# Minibinder mutations at a helical face of urease subunit gamma

This site on urease subunit gamma poses a problem of mixed chemistry. Its helices expose leucine, valine and alanine among charged side chains, with a strand along one edge. A binder has to cover the nonpolar surface without stranding polar groups away from water. The starting design was a helical minibinder of 88 residues.

Target sequence: MELTPREKDKLLLFTAALVAERRLARGLKLNYPESVALISAFIMEGARDGKSVASLMEEGRHVLTREQVMEGVPEMIPDIQVEATFPDGSKLVTVHNPII

Starting binder sequence: MSSYLEIFDLFSDEDLVEMAEELVEKVRNIGAEDLSEEERRSIKSAAYFILERSESNPEAVRKILRIFSPIAEEFGFEDILEEFARRQ

Structure prediction before any mutation:
């Protein structure tokens, strides 16, 4: 199994997601990379917690609202696709129109 | 379709500074002697990535070097800080 680049990308993703959460708590709207990071991190954490693919696909659409992101961002993200590690193996999770 | 891998080149210098601050806070809460070698390499790689992406902005690099400086020796990445300081 080849690990290195993808493993360090996960740490960076979770770090970016924590920054995004702090910006939301300060009342700031998220830009495009912050929005993708936050939703992607939610999917990855949920998979590790043992949520089903179906649950993550639905719940991923409720992580961010249009009011929480900058204008134009929802339209920049028609879907998010994450290869996530579940307790029983790796699976691909795709969330369509994640910012309703 | 968006993959989170596509976003790593789109973070602003301000985002990178905040990511450095968050990384430092995270590793301080753990403590150096409780980290595995793999975790230390991951932290070092993340620090390198943040500095590399900020390299074209000397002000951002200086801030990030300052942010990392208190923990760099303890967590094993002072060589990275010296390298990027030399590049400035």
């Amino acid at each position: 199994m080849e690990l290195t680049p993808r493993e360090k990308d996960k740490l960076l993703l979770f770090t970016a997601a924590l920054v995004a959460e702090r910006r939301l708590a300060r009342g700031l709207k998220l830009n495009y990379p912050e929005s993708v990071a936050l939703i992607s991190a939610f999917i990855m954490e949920g998979a590790r917690d043992g949520k089903s693919v179906a649950s993550l696909m639905e719940e991923g659409r409720h992580v961010l609202t249009r009011e929480q992101v900058m204008e134009g961002v929802p339209e920049m993200i028609p879907d998010i696709q994450v290869e996530a590690t579940f307790p029983d193996g790796s699976k691909l999770v795709t969330v369509h129109n994640p910012i309703i | 379709m968006s993959s989170y891998l596509e976003i790593f080149d789109l973070f602003s210098d301000e985002d990178l500074v905040e990511m450095a601050e968050e990384l430092v806070e995270k590793v301080r809460n753990i403590g150096a002697e409780d980290l595995s070698e793999e975790e230390r390499r991951s932290i070092k790689s993340a620090a390198y990535f943040i500095l590399e992406r900020s390299e074209s902005n000397p002000e951002a690099v200086r801030k990030i070097l300052r942010i990392f400086s208190p923990i760099a020796e303890e967590f094993g990445f002072e060589d990275i800080l010296e390298e990027f300081a030399r590049r400035q």

All structures and binding effects described here were predicted by computation, and none was measured. Each trial mutated the reference, meaning the best design up to that point, and was compared with it. Mutations always refer to the binder.

## Helix 2 and the start of helix 1

Trial 1 combined L23→Y and E25→Q in helix 2. L23 had only grazed target L11 and T15, while E25 formed a salt bridge with target R22. The pair was computed to weaken binding, and the variant could not be placed reliably on the target. Tyrosine may have been too bulky, and glutamine gave up the charge that paired with arginine, but the effects could not be separated.

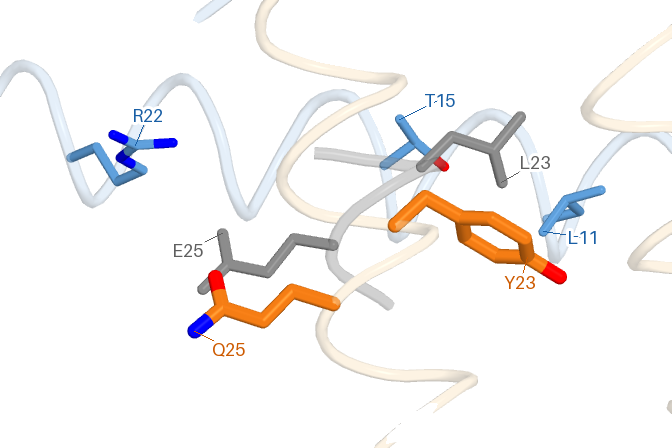
L23→Y and E25→Q near target L11, T15 and R22, with old side chains in gray, new ones in orange and target residues in blue. Dashes in these pictures mark polar contacts in a single prediction; only those that persist from model to model count as bonds in the text.

Trial 2 made Y4→D in helix 1, where the tyrosine lay against target L13, S40 and V82. Swapping in aspartate left a weaker predicted binder, with no dependable binding mode. A short, charged side chain was probably a poor substitute for a broad ring on this largely nonpolar patch.

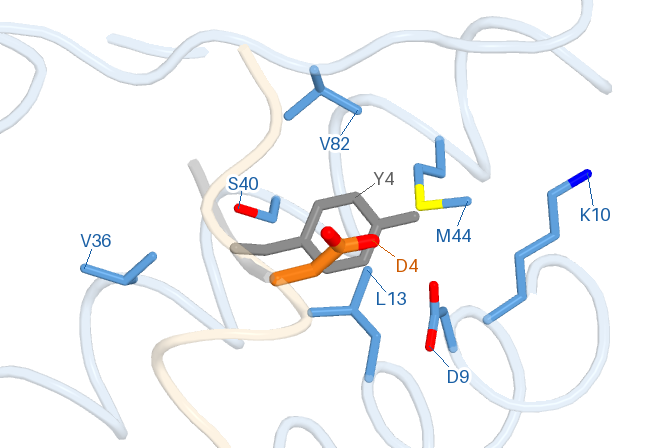
Y4→D among target residues including L13, V36, S40, M44 and V82.

Trial 3 made E22→D in helix 2. The glutamate touched target L18 and formed a salt bridge with target R22. The binder bearing aspartate was predicted to engage the target less tightly than the reference, and its placement was uncertain. Keeping the charge was not enough. The shorter chain plausibly offered less hydrocarbon to target L18, and aspartate also suits helices less well.

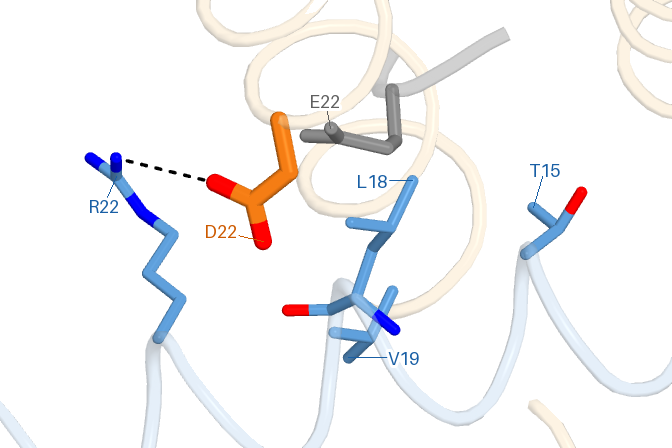
E22→D beside target T15, L18, V19 and R22.

## Helix 1 and the flanking contacts

Trial 4 made L10→M in helix 1, where leucine rested on target Y32 and P33. The variant was predicted to bind far more strongly and became the reference. Methionine touched the same residues. Elsewhere, binder E6 gained a hydrogen bond to target Y32, and binder F11 lost contact with target P33. A flexible, unbranched chain may have fitted those rings better, though the contacts did not explain so large a gain.

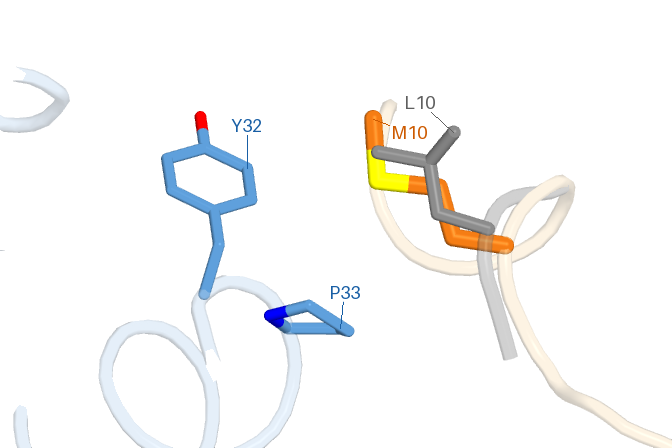
L10→M next to target Y32 and P33.

Trial 5 paired S2→M with E22→D. S2, just ahead of helix 1, hydrogen-bonded to the backbone of target E83. E22 lay against target L18, V19 and R22 and kept its salt bridge to that arginine. With both mutations included, the binder was expected to underperform the reference badly. No reliable complex emerged. Methionine lacks serine's hydroxyl, but E22→D had already been unfavorable alone, so the role of S2→M remained unknown.

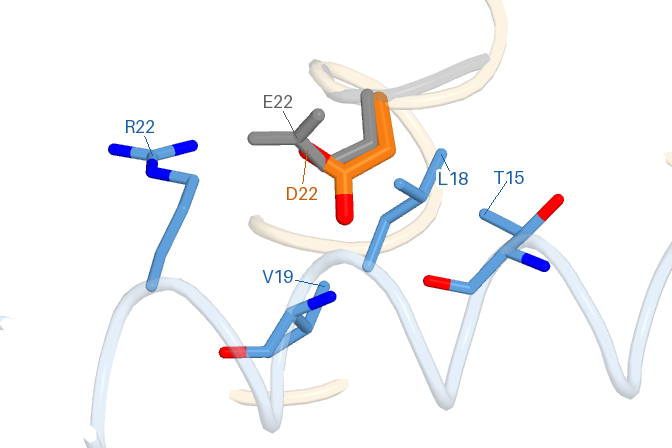
E22→D near target T15, L18, V19 and R22, with the variant superposed on the earlier design's pose.

Trial 6 made F8→L in helix 1, replacing a ring that contacted target D9 and L12. The computed verdict was a severely impaired binder, whose position on the target was unresolved. Leucine kept the nonpolar character, which suggested that phenylalanine's size or flat shape mattered.

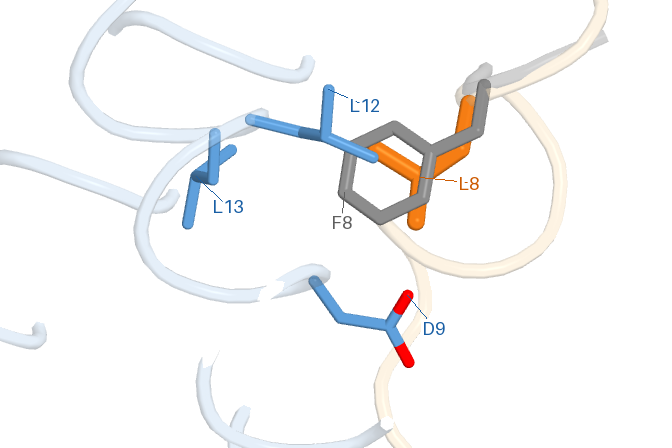
F8→L beside target D9, L12 and L13.

## Helices 2 and 3

Trial 7 combined E14→K in helix 2 with S45→A in helix 3. E14 had only brushed target R23, and S45 touched target L3 and K8. Much weaker binding was computed for the pair. K14 found no lasting partner, while A45 met target M1 and L11 instead. The salt bridge from binder D15 to target R23 disappeared, as did contacts from binder E22 to target L18 and from binder L23 to target L11. Lysine near an arginine may have been repulsive, though either mutation could have caused the rearrangement.

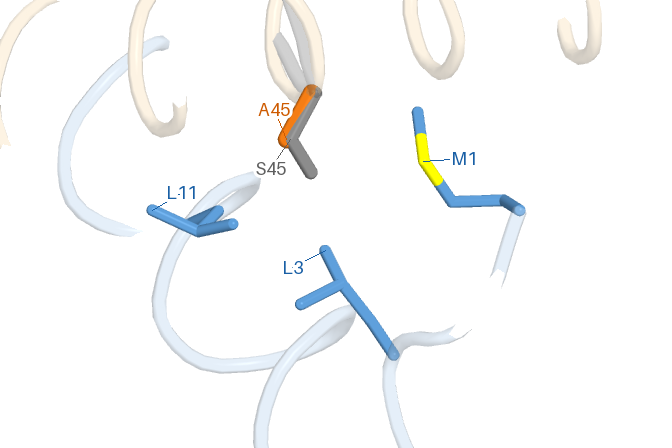
S45→A near target M1, L3 and L11, with the old binder superposed on the new pose.

Trial 8 made E22→V and K26→Q in helix 2. E22 had its salt bridge to target R22 and its contacts with target L18 and V19, whereas K26 scarcely reached target L11. Swapping in the pair gave a stronger predicted binder, and both mutations were carried forward. V22 nestled among target T15, L18, V19 and R22, and Q26 touched target L18. Binder E14 took over from D15 in pairing with target R23, D15 hydrogen-bonded to target N31, and F11 regained target P33. The bond from binder E6 to target Y32 was lost. Nonpolar coverage may have been worth more than the salt bridge at position 22, but neither mutation was tested alone.

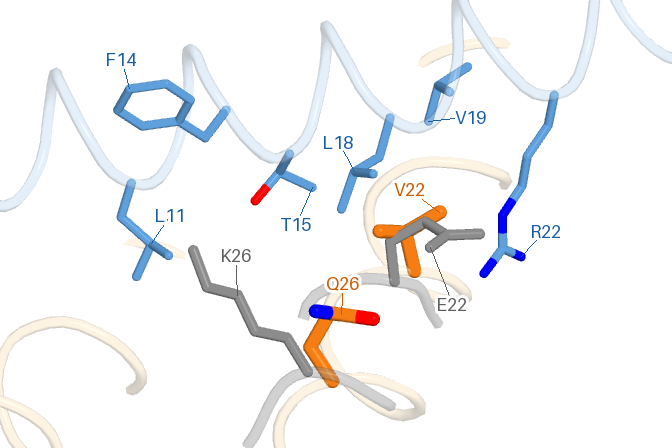
E22→V and K26→Q with target L11, F14, T15, L18, V19 and R22.

Trial 9 paired V22→P with E38→M. V22 sat among the target residues just described, and E38 in helix 3 lay close to the like charge of target E7. The binder bearing both was predicted to hold the target far less tightly than the reference. P22 kept only target L18 and V19, M38 touched target L3 and E7, and binder E14 lost its salt bridge. Proline lacks the backbone NH needed within a helix, so distortion of helix 2 may have outweighed any relief of repulsion at position 38.

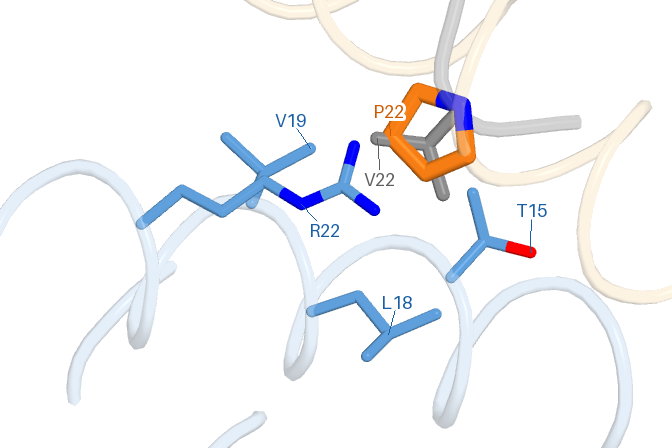
V22→P beside target T15, L18, V19 and R22.

## The surface around target L11, L12 and P33

Trial 10 tested F8→L on the updated reference, where the ring still contacted target D9 and L12. The variant was expected to show weaker binding. This time it could be placed, and leucine touched the same residues, although binder Y4 lost target V82. Binder I7 and M19 gained contacts with target Y32 and L12, respectively. The smaller side chain presumably filled the space less well, consistent with trial 6.

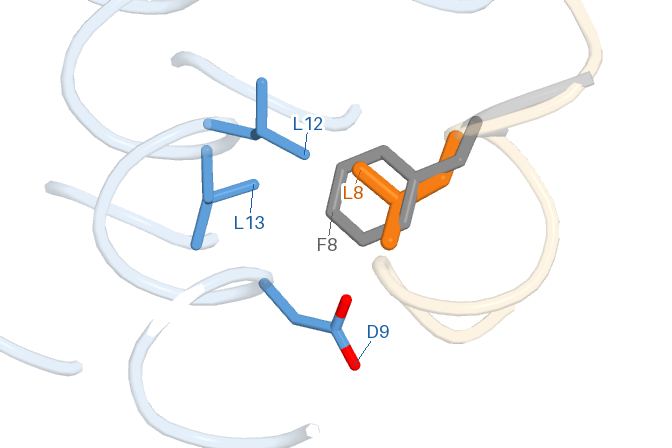
F8→L with target D9, L12 and L13.

Trial 11 made S42→V in helix 3, where serine touched target L3. With valine included, the binder was predicted to outbind the reference, and it became the new one. V42 lay against target E7 and L11, binder M19 picked up target L12, and binder E38 was no longer close to target E7. Added hydrocarbon beside a leucine and reduced repulsion could both have helped.

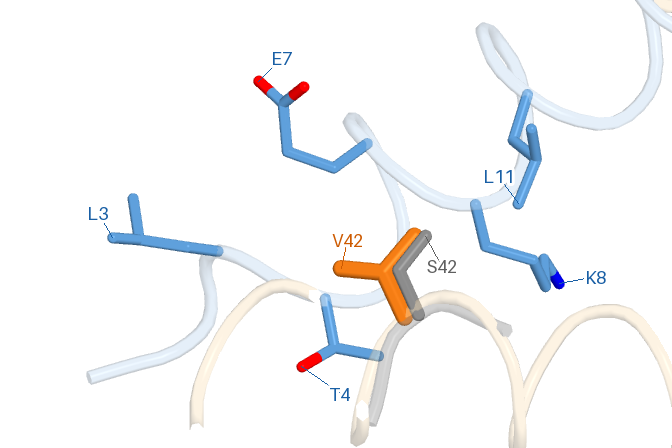
S42→V among target L3, T4, E7, K8 and L11.

Trial 12 combined I7→V in helix 1 with M19→I in helix 2. I7 spanned target Y32, P33, V36 and A37, while M19 covered target L12, T15 and A16. The pair was computed to impair binding severely. V7 no longer reached target A37, I19 lost target L12, and the salt bridge from binder E14 was gone. Both replacements were shorter and may have left gaps, although their separate costs were unknown.

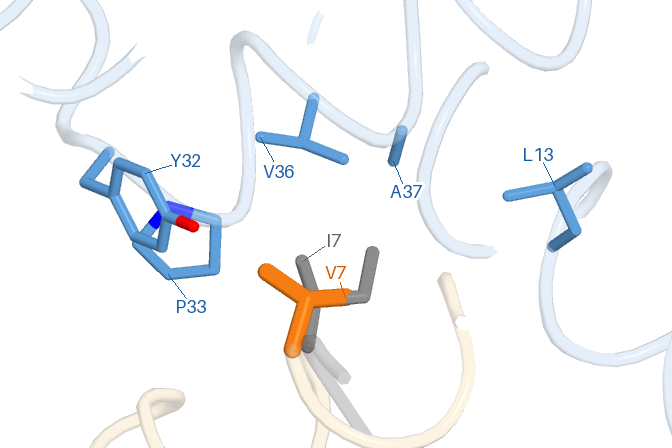
I7→V near target L13, Y32, P33, V36 and A37.

## The rim and the neighboring aromatic contacts

Trial 13 made D15→L in helix 2. The aspartate hydrogen-bonded to target N31 but also lay against the like-charged target E34. Computed binding was essentially unaltered, and D15 was retained. Leucine touched target V19 and E34, while the hydrogen bond and the salt bridge from binder E14 to target R23 were lost. Less repulsion and more nonpolar contact may have roughly balanced those losses.

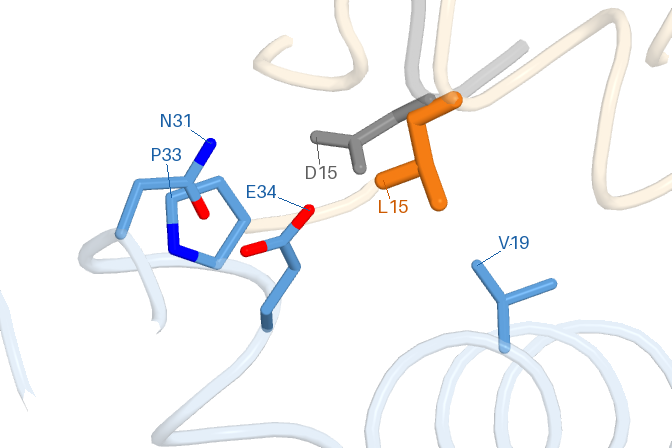
D15→L near target V19, N31, P33 and E34.

Trial 14 made F11→T, in the loop after helix 1, together with F49→L in helix 3. F11 rested on target A16 and P33, and F49 on target L12. Swapping in both left a much weaker predicted binder that could not be positioned with confidence. Losing the rings probably removed substantial nonpolar coverage, but the trial did not show which mattered more.

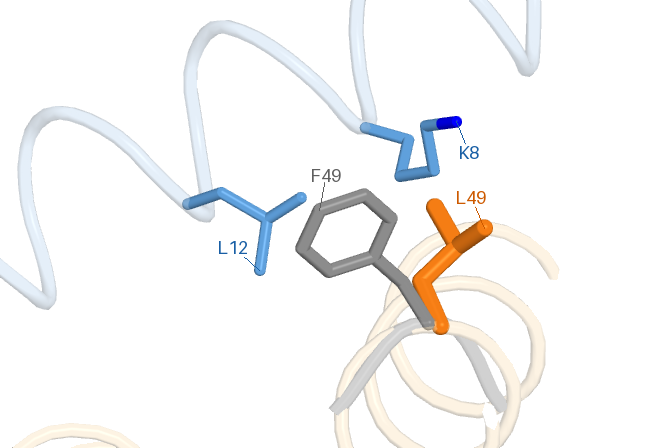
F49→L near target K8 and L12, with the variant superposed on the earlier design's pose.

## The strand edge and the patch at target L18

Trial 15 made Y4→L. In this reference, the tyrosine contacted target L13, S40, M44 and V82. The binder bearing leucine was modelled as engaging the target far less tightly. L4 kept only target L13 and S40. The hydrogen bonds from binder S2 to the backbone of target E83, and from binder S3 to that of target Q81, also vanished. Tyrosine's reach may have helped hold the binder's N-terminus against the strand.

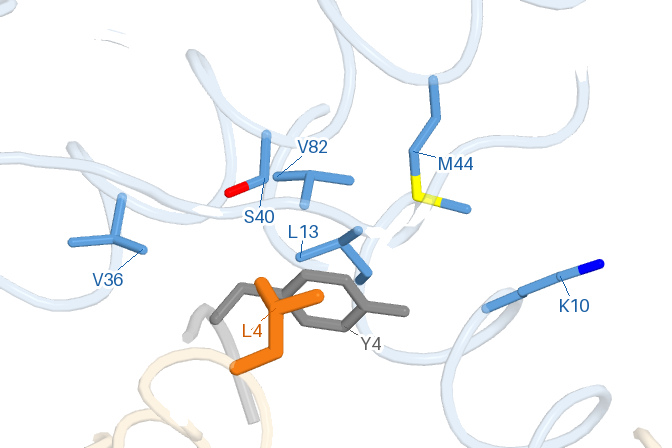
Y4→L among target residues including L13, S40, M44 and V82.

Trial 16 paired I7→L with V42→A. I7 touched target Y32, P33, V36 and A37, and V42 touched target E7 and L11. The variant was expected to bind much more weakly than the reference. L7 lost target Y32 and A37, A42 lost target L11, and the strand hydrogen bonds from binder S2 and S3 disappeared. Altered branching at position 7 and reduced bulk at position 42 were both plausible causes.

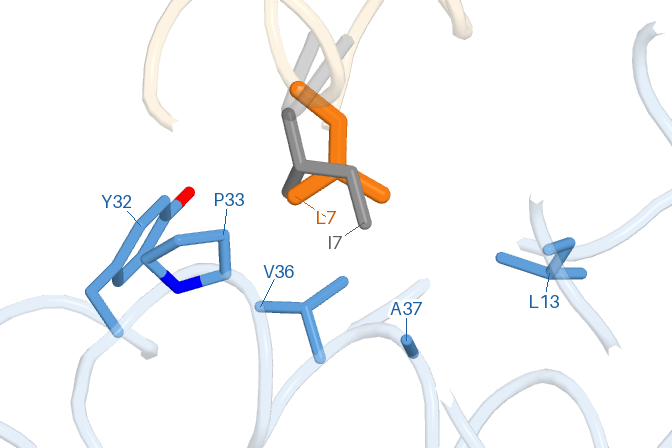
I7→L near target L13, Y32, P33, V36 and A37.

Trial 17 made Q26→M in helix 2, where glutamine touched target L18. With methionine included, predicted binding tracked the reference closely, so Q26 stayed. M26 touched the same leucine, and no other contact changed. The position apparently accepted a neutral chain of this length, polar or not.

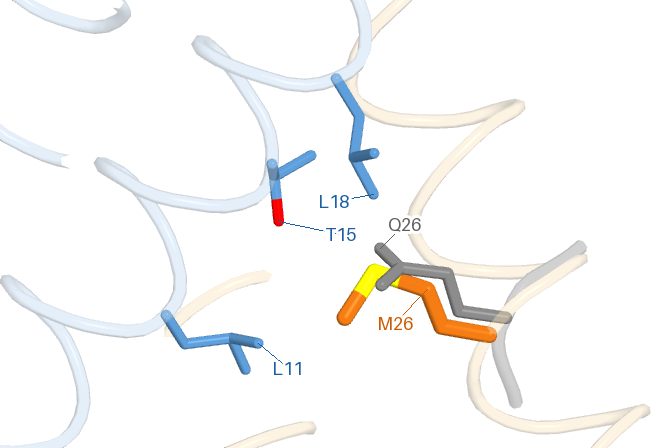
Q26→M beside target L11, T15 and L18.

Trial 18 made Y4→H, replacing the ring that lay against target L13, S40, M44 and V82. The computed verdict was an impaired binder. Histidine only skimmed target L13, Q81 and V82, and the strand hydrogen bonds from binder S2 and S3 were again lost. A smaller, more polar ring seemed unable to fill the space, in keeping with the results for aspartate and leucine.

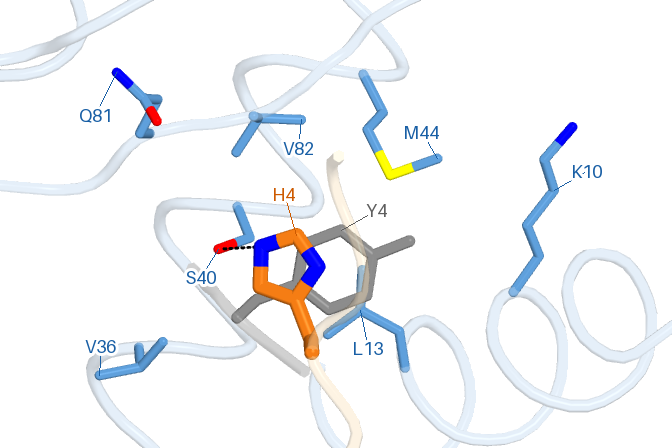
Y4→H among target residues including L13, S40, M44, Q81 and V82.

## The resulting interface

The best design overall came from trial 11 and carried L10→M, E22→V, K26→Q and S42→V. It was predicted to bind far better than the starting design, with a confidently modelled interface.

Final binder sequence: MSSYLEIFDMFSDEDLVEMAEVLVEQVRNIGAEDLSEEERRVIKSAAYFILERSESNPEAVRKILRIFSPIAEEFGFEDILEEFARRQ

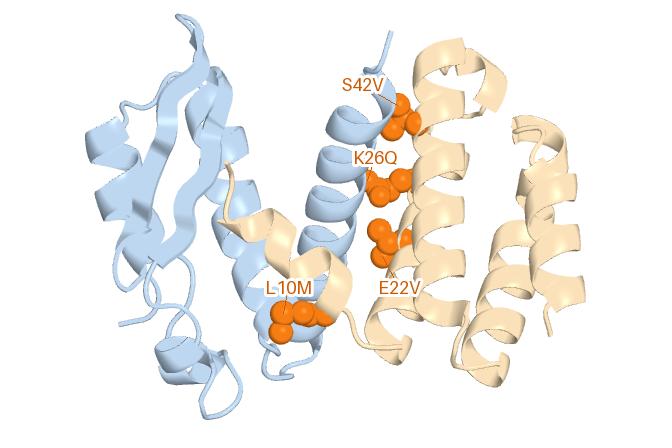
The whole final complex, with the target in pale blue, the binder in pale orange and side chains that differ from the start as orange spheres.

The predictions favored well-fitted nonpolar side chains across the target's helices. On the binder, tyrosine was preferred at position 4, beside the strand hydrogen bonds of S2 and S3. Phenylalanine was preferred at 8 against target L12, methionine at 10 against target Y32, and valine at 42 against target L11. Evidence from paired mutations also supported keeping I7, F11, M19 and F49, and using valine at 22 together with glutamine at 26.

At the rim, binder E14, E18 and E25 supplied acidic partners for target R22, R23 and R26, while position 15 tolerated leucine and position 26 methionine. The predictions argued against smaller side chains at 4 and 8 and against aspartate at 22. Less directly, they disfavored proline within helix 2, lysine near target R23, and shortening or rebranching the nonpolar residues that already fitted the target.